Target, 6-pyruvoyl tetrahydrobiopterin synthase from Sulfolobales (possibly one domain of it): MKVKVGLEGFSFDSAHYTLSSEGNQQIHGHTYRVSIEVEGESIDENTGFVIDFDILKKIINDIVKDWDHKLIIPSEDLNQIYFKGPFKLDIKVIPYKYPTAEYIGLEIAKSIYEKLQKKYKITVKIYEGENNYAIIEYP

Starting design, an 87-residue minibinder: GINLKGRNLVVFIYRENGKKPIASKSVEVLSPKESDPSALTLRDRKTGEILRLPVTPEDIEQLKRINTLVVKSENFYYLLFLSPKGR

Structure prediction before any mutation:
């Protein structure tokens, strides 16, 4: 059997850049909204859960917090970016060439998958703006 | 030009002399309209709280042109990122 459980209502604020339309190639910001589904193959006989929602919520909150207040930069771009000013811009490094919603969602899905010891299929729905989203299933 | 009213920003907030942001906010621009750029008035999209930042016309033009602006107000720095309608 396949059983999905999900949590909604997570968000974080980040800055990034993309290669899309003019203007988006400059650093700019989004509030990302995230919903998560976890798919198990069974319901635990002792608890009646796929996974405890409180456990899942804590894991997702810890992961999402690490994206908040960050400029998202691909690792290959790190040596080409320099900031000067009275404060330090905090950076979230990703192992993908493009800091797009698709790759941000993928990295979040992988992070949850690893924290749940690779036991579950993870689906991440990530909104960029009010109406635009990507859905990532991992693995 | 771009009309900032109704646009969304992401704001990172730093204490004066702080090395890391202490907070961020998702905000909507309530003012200025293009014709009266005396202050940047922002509404927190989650809480409804109002944040009013002192800006110059040159600050507004920078935000429109390059999507970013730094504003100092009291004991804080506000690093503003304009949210485009695209990606």
């Amino acid at each position: 059997m396949k059983v999905k459980v999900g949590l909604e209502g997570f968000s974080f604020d980040s800055a990034h850049y993309t290669l899309s339309s003019e203007g988006n190639q400059q650093i700019h910001g989004h509030t990302y909204r995230v919903s998560i589904e976890v798919e198990g193959e069974s319901i635990d006989e002792n608890t009646g859960f796929v996974i405890d929602f409180d456990i899942l919520k804590k894991i997702i909150n810890d992961i999402v917090k690490d994206w908040d207040h960050k400029l998202i930069i691909p690792s290959e771009d790190l040596n080409q970016i320099y900031f000067k000013g009275p404060f330090k811009l905090d950076i979230k490094v990703i192992p993908y060439k493009y800091p797009t919603a698709e790759y941000i969602g993928l990295e979040i899905a992988k992070s949850i998958y690893e924290k749940l010891q690779k036991k579950y299929k993870i689906t991440v729905k990530i909104y960029e703006g009010e109406n635009n989203y990507a859905i990532i299933e991992y693995p | 030009g771009i009309n900032l009213k109704g646009r969304n920003l992401v704001v990172f907030i730093y204490r004066e002399n702080g090395k890391k942001p202490i907070a961020s906010k998702s905000v909507e621009v309530l003012s200025p309209k293009e014709s009266d750029p005396s202050a940047l008035t922002l509404r927190d999209r989650k809480t409804g709280e109002i944040l009013r930042l002192p800006v110059t016309p040159e600050d507004i033009e920078q935000l429109k042109r390059i999507n970013t602006l730094v504003v100092k107000s009291e004991n804080f720095y506000y690093l503003l990122f304009l949210s485009p309608k695209g990606r």

The site includes target strand residues Asp13 to Ala15 and Gln26 to Thr31, with loops around His69 and Phe87. All structures and outcomes here come from computational predictions of the complex, not from measurements. Each mutant is built on the current lead, the best design so far, and compared with it. Every replacement is in the binder.

## Mutant 1: position 68

What does Thr68Val, in strand 5, do to the starting design?

Result: The mutant comes out behind in the prediction and is dropped. Thr68 only grazes target Ile27, and with valine no reliable complex emerges. The side chains are similar in size, so the hydroxyl may matter, though the contacts do not show why.

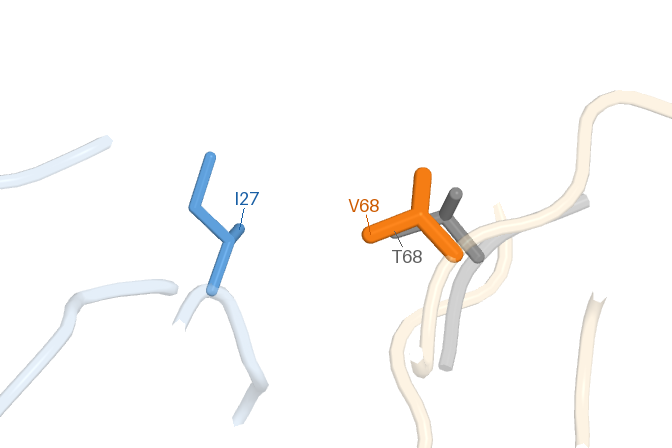
Thr68Val near target Ile27, with the old side chain gray, the new one orange and target residues blue. In every panel, a dashed line is a polar contact in that particular model; the text counts only contacts that most of the models share.

## Mutant 2: positions 14 and 26

How does Tyr14Phe/Ser26Gly, in strands 1 and 2, compare?

Result: The modelled interaction gets stronger, making this the current lead. Phe14 keeps tyrosine's packing against target Phe87 but loses its hydrogen bond to the target Lys88 backbone. Gly26 gives up serine's hydrogen bond to target Thr31 and only brushes that residue and Asp13. Binder Lys20 gains a salt bridge to target Asp90. Neither replacement can be credited alone.

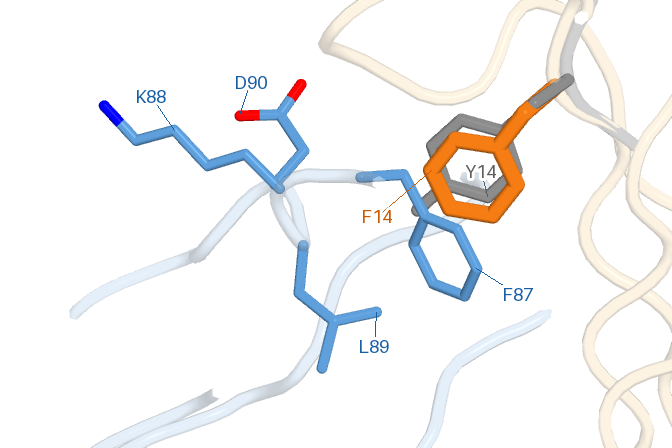
Tyr14Phe beside target Phe87, Lys88, Leu89 and Asp90.

## Mutant 3: position 70

What follows from Val70Pro in strand 5?

Result: It is predicted to be advantageous and is carried forward. Proline, like valine, lies against target Phe87. Binder Ser24 loses its hydrogen bond to target His69, and binder Tyr77 leaves target Pro86. These contacts do not explain the gain; proline's rigidity may contribute.

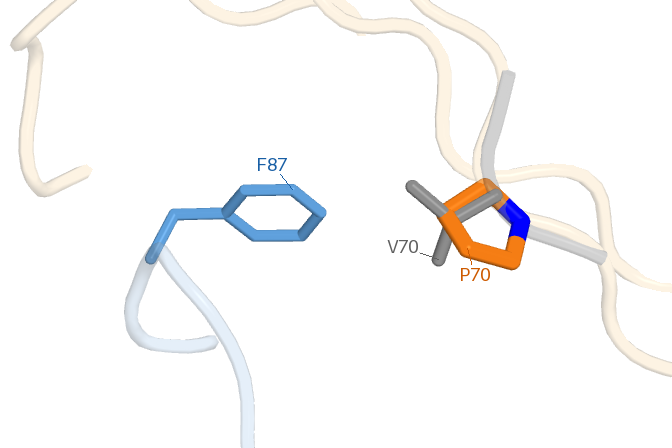
Val70Pro beside target Phe87.

## Mutant 4: positions 19, 84 and 87

What is the effect of Lys19Asp/Pro84Lys/Arg87Leu, in a loop, strand 6 and the chain's end?

Result: The combination is predicted to stabilize the complex, and all three are kept. Lys19 hardly reached target Lys88, whereas Asp19 pairs with it backbone to backbone. Lys84 retains proline's contact with target His28, adds His30 and hydrogen-bonds to Thr18.

Arg87 made salt bridges to target Glu102 and Glu128 and backbone hydrogen bonds with His16, His28 and His30. Leu87 instead rests against target His30, Glu128 and Asn132. Binder Asn67 trades target Gln26 for hydrogen bonds to His28 and the Ile27 backbone, and binder Ser24 regains target His69. The new contacts may outweigh the salt bridges, but individual contributions are unresolved.

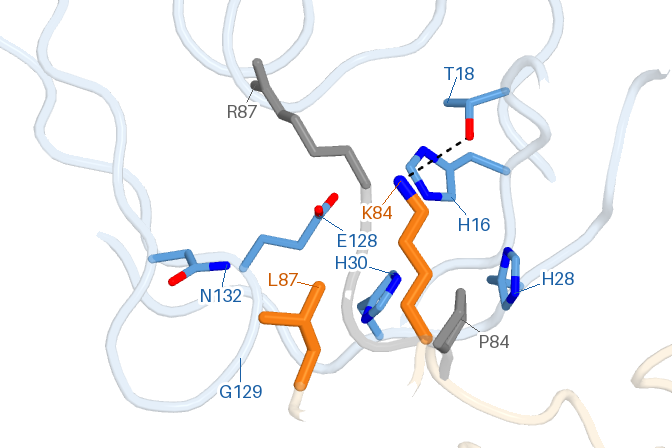
Arg87Leu and Pro84Lys near target Thr18, His28, His30, Glu128 and Asn132, with the old binder laid onto the new pose.

## Mutant 5: position 10

How does Val10His, in strand 1, fare?

Result: It is predicted to be highly damaging and is rejected. Valine nestles against target Asp13, Gly29 and His30, while histidine yields no dependable pose. A polar ring probably suits this spot less than a branched hydrocarbon.

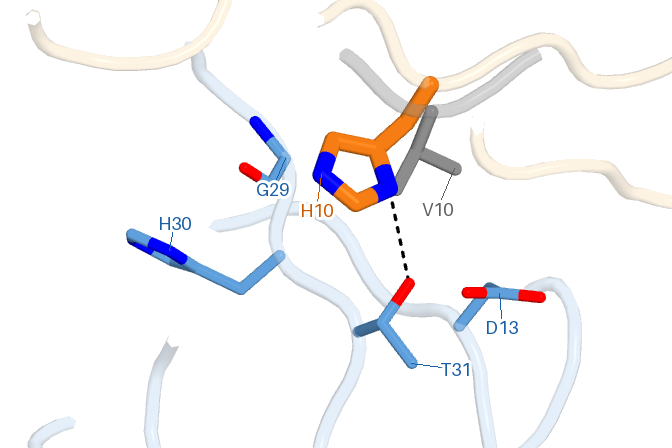
Val10His among target Asp13, Gly29, His30 and Thr31.

## Mutant 6: positions 21, 81 and 84

What happens with Pro21Tyr/Phe81Trp/Lys84His, spanning a loop and strand 6?

Result: This mutant falls far behind in the prediction and is discarded. In the current lead, Pro21 touches target His69 and Asp90, Phe81 meets target Ala15, Ile27 and Leu89, and Lys84 reaches target Thr18, His28 and His30. The mutant cannot be placed with confidence. Bulkier rings may crowd the interface, but no single replacement can be blamed.

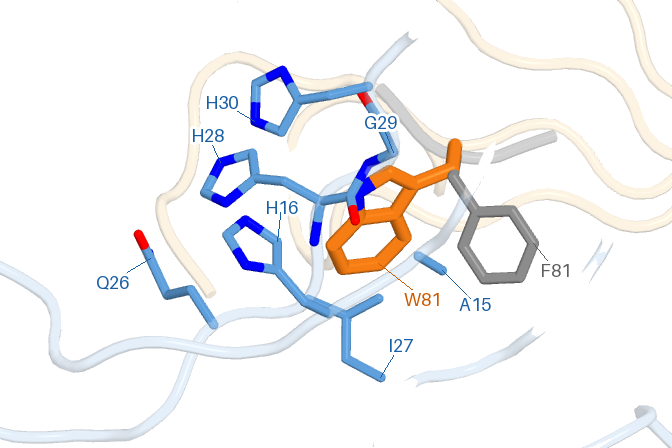
Phe81Trp near target Ala15, Ile27, His28 and Gly29, overlaid on the earlier design's pose.

## Mutant 7: positions 12 and 67

Where does Phe12Trp/Asn67Leu, in strand 1 and a loop, land?

Result: The modelled interaction gets much weaker, so neither replacement stays. Phe12 sits among target Ser14, His69, Lys70 and Leu89, where tryptophan may be too large. Leucine's side chain cannot reproduce Asn67's hydrogen bonds to target His28 and the Ile27 backbone. Either could account for the uncertain pose.

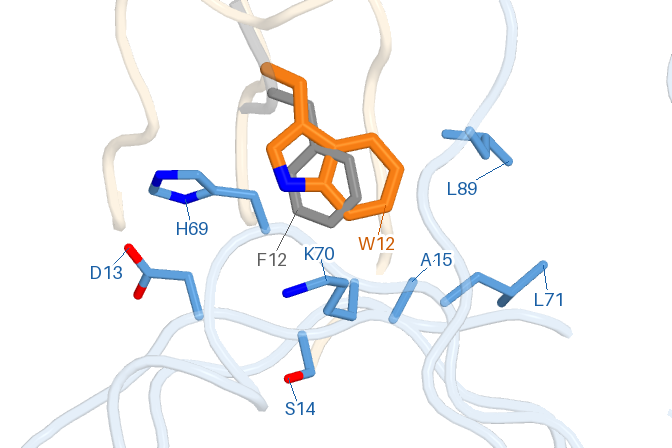
Phe12Trp among target Ser14, His69, Lys70 and Leu89, overlaid on the earlier design's pose.

## Mutant 8: position 24

What does Ser24Asn do in strand 2?

Result: It is predicted to destabilize the complex severely, and serine stays. Ser24 both packs against and hydrogen-bonds to target Asp13 and His69; asparagine gives no trustworthy arrangement. Although also polar, it is longer and probably cannot meet the same partners in that space.

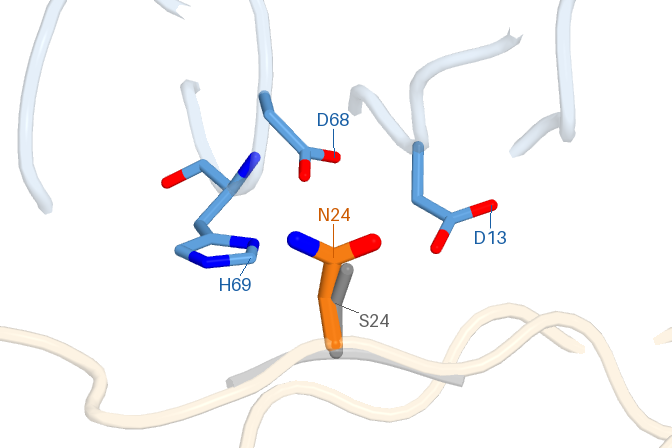
Ser24Asn near target Asp13, Asp68 and His69, overlaid on the earlier design's pose.

## Mutant 9: position 83

How does Ser83Tyr, in strand 6, compare?

Result: Tyrosine comes out far behind in the prediction and is not kept. Ser83 hydrogen-bonds to the target Gly29 backbone, right beside the backbone pairing between binder Leu82 and that glycine. The mutant's placement is unresolved, suggesting that a large side chain obstructs this close approach.

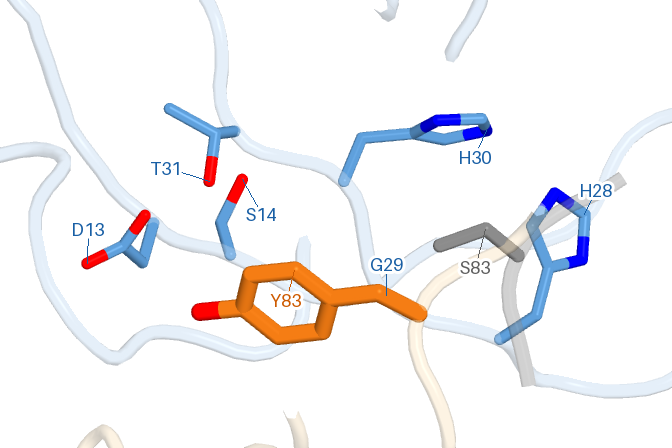
Ser83Tyr near target His28, Gly29, His30 and Thr31.

## Mutant 10: position 26

What happens when Gly26Ser restores the starting residue?

Result: The modelled interaction becomes much weaker, so glycine remains. Glycine scarcely touches target Asp13 and Thr31, and serine recovers the hydrogen bond to Thr31, yet that bond does not pay off. Having no side chain may let the surfaces settle better. This isolates a preference for glycine in the current lead.

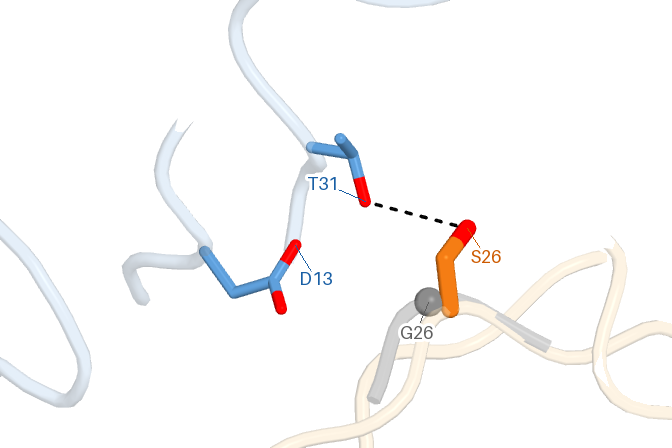
Gly26Ser beside target Asp13 and Thr31.

## Mutant 11: position 20

What is the effect of the loop replacement Lys20Asn?

Result: It is predicted to be tolerated, with essentially no change, and is not adopted. Lysine by now simply rests against target Asp90. Asparagine keeps that contact and adds a hydrogen bond to it, plus backbone pairing with target Lys88. Binder Asn67 gains a bond to target Gln26, while binder Ser24 loses its bond to target His69. Gains and losses may cancel.

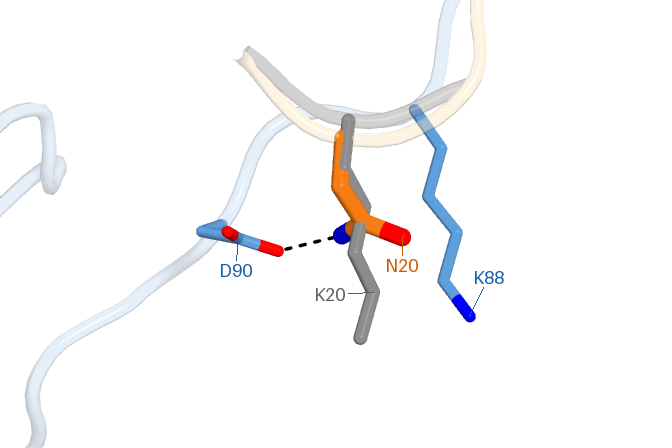
Lys20Asn beside target Lys88 and Asp90.

## Mutant 12: position 12

How does Phe12Tyr fare?

Result: It is predicted to be very damaging, and phenylalanine stays. One added hydroxyl on the ring that contacts target Ser14, His69, Lys70 and Leu89 leaves no convincing complex. The pocket probably lacks room for it, or a partner to compensate for burying it.

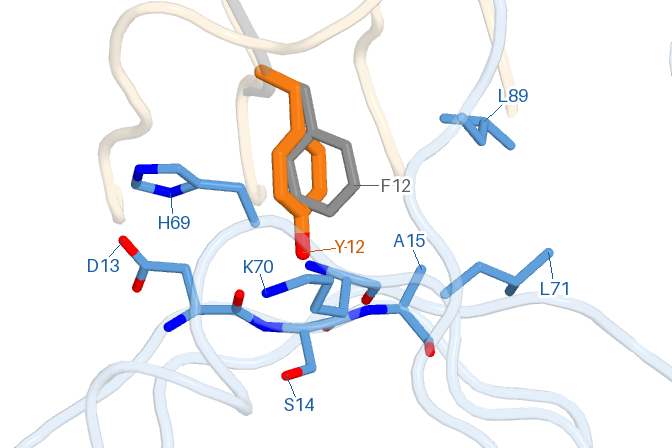
Phe12Tyr among target Ser14, His69, Lys70 and Leu89, overlaid on the earlier design's pose.

## Mutant 13: position 14

What follows from Phe14Thr?

Result: The mutant comes out ahead in the prediction and becomes the current lead. Phenylalanine packed against target Phe87, whereas threonine only skims target Lys88. Binder Phe12 now reaches target Ala15, although binder Ser24 loses its bond to target His69. A smaller, strand-favoring residue may let its neighbors seat better.

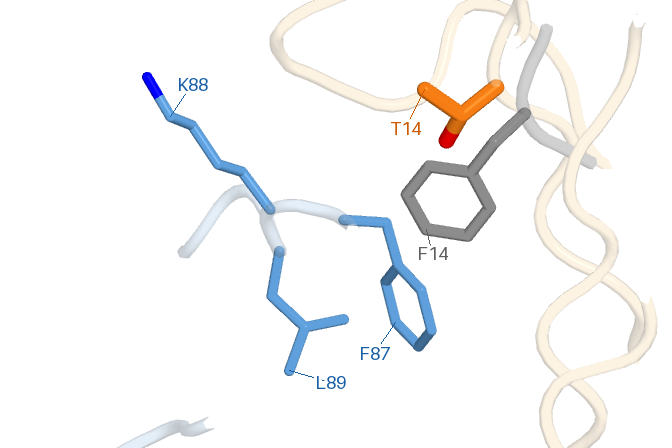
Phe14Thr near target Phe87, Lys88 and Leu89.

## Mutant 14: position 81

What does Phe81Trp do on its own?

Result: It is predicted to destabilize the complex greatly and is rejected. Tryptophan keeps phenylalanine's contacts with target Ala15 and Ile27 but loses Gly29. Binder Thr68 leaves target Ile27, while binder Arg65 and Asn67 pick up target Gln26. The larger ring seems to shift the binder, and may also have hurt mutant 6.

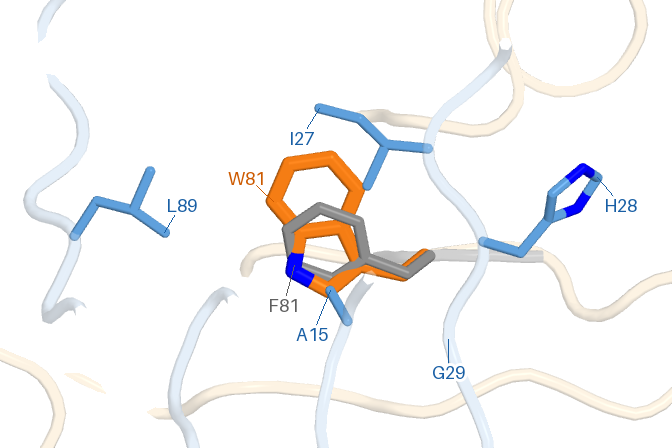
Phe81Trp among target Ala15, Ile27, His28, Gly29 and Leu89.

## Mutant 15: position 10

How does Val10Ile compare?

Result: The modelled interaction is about unchanged, and valine is retained. Isoleucine preserves the contacts with target Asp13, Gly29 and His30 and adds Ser14, while binder Pro21 gains target Asp90. Together with the histidine result, this suggests room for a slightly larger branched, nonpolar residue.

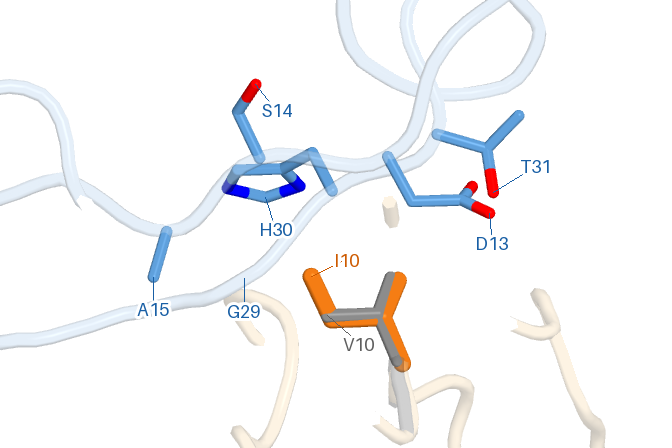
Val10Ile among target Asp13, Ser14, Gly29 and His30.

## Mutant 16: position 83

What happens with Ser83Met?

Result: The modelled interaction weakens sharply, so serine stays. Methionine lacks the hydroxyl that bonds to the target Gly29 backbone, and no reliable pose is found. Since tyrosine also fared poorly, the position probably needs a side chain that is both short and polar.

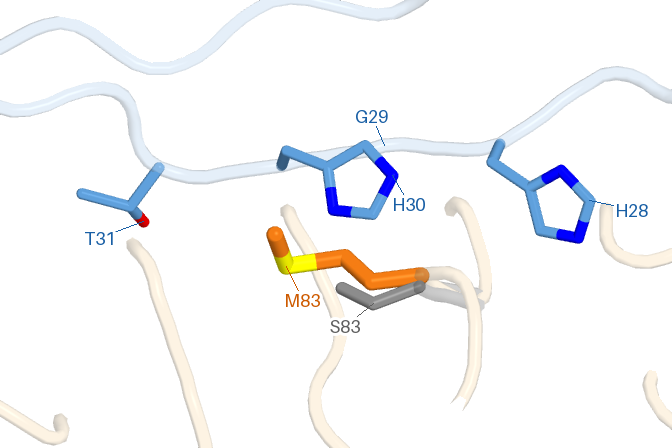
Ser83Met near target His28, Gly29, His30 and Thr31, overlaid on the earlier design's pose.

## Mutant 17: positions 24 and 45

What is the effect of Ser24Asn/Arg45Thr, in strand 2 and a loop?

Result: The pair ends up far behind in the prediction and is dropped. Ser24 now hydrogen-bonds to target Asp13 and Asp68, and Arg45 to target Thr31. The mutant's binding mode is uncertain. Ser24Asn alone was enough for a large predicted loss earlier, so Arg45Thr cannot be judged separately.

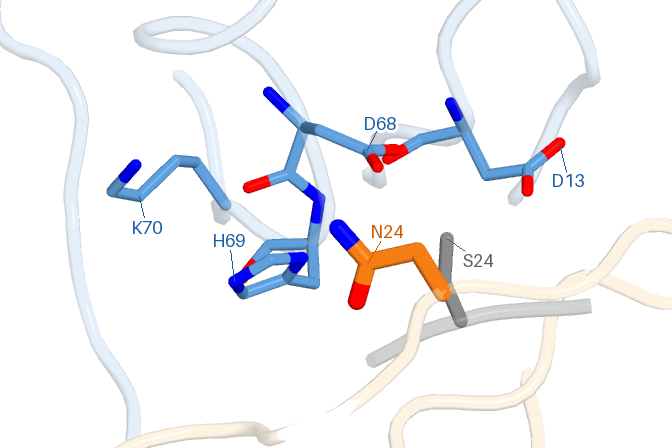
Ser24Asn near target Asp13, Asp68, His69 and Lys70, overlaid on the earlier design's pose.

## The overall best

Mutant 13 is the best design, far ahead of the start in the prediction and with a confidently modelled interface. Relative to the start it carries Tyr14Thr/Lys19Asp/Ser26Gly/Val70Pro/Pro84Lys/Arg87Leu.

Final sequence: GINLKGRNLVVFITRENGDKPIASKGVEVLSPKESDPSALTLRDRKTGEILRLPVTPEDIEQLKRINTLPVKSENFYYLLFLSKKGL

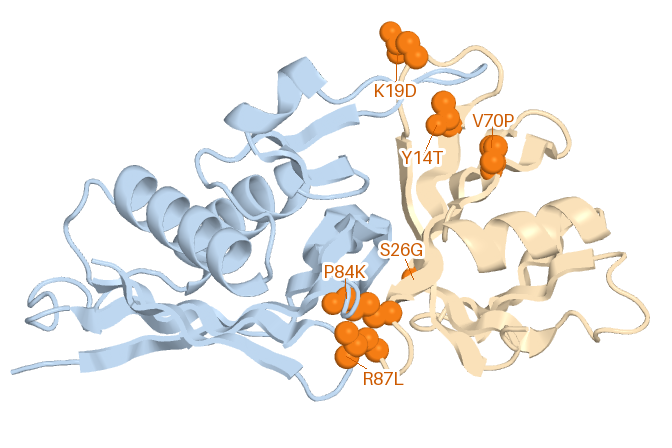
The whole final complex, with the target pale blue, the binder pale orange and side chains that differ from the start as orange spheres.

## What this target wants

The predictions favor a closely fitted nonpolar center: binder Phe12 against target Ala15, His69, Lys70 and Leu89, binder Phe81 against target Ala15, Ile27 and Gly29, and valine or isoleucine at binder position 10. Binder Pro70 and Leu79 cover target Phe87.

Around this center they favor small residues: Ser24 bonding to target Asp13 and Asp68, Ser83 bonding to the target Gly29 backbone, glycine at 26, and threonine at 14 and 68. Binder Leu82 supplies backbone pairing and Asn67 bonds to target Ile27 and His28. Asp19, Lys84 and Leu87 are supported only as a group, while position 20 accepts lysine or asparagine.

The predictions argue against enlarging either central phenylalanine, lengthening either of those serines, or putting histidine at 10. They also caution against choosing a residue just for an extra hydrogen bond, since fit appears to matter more on this surface.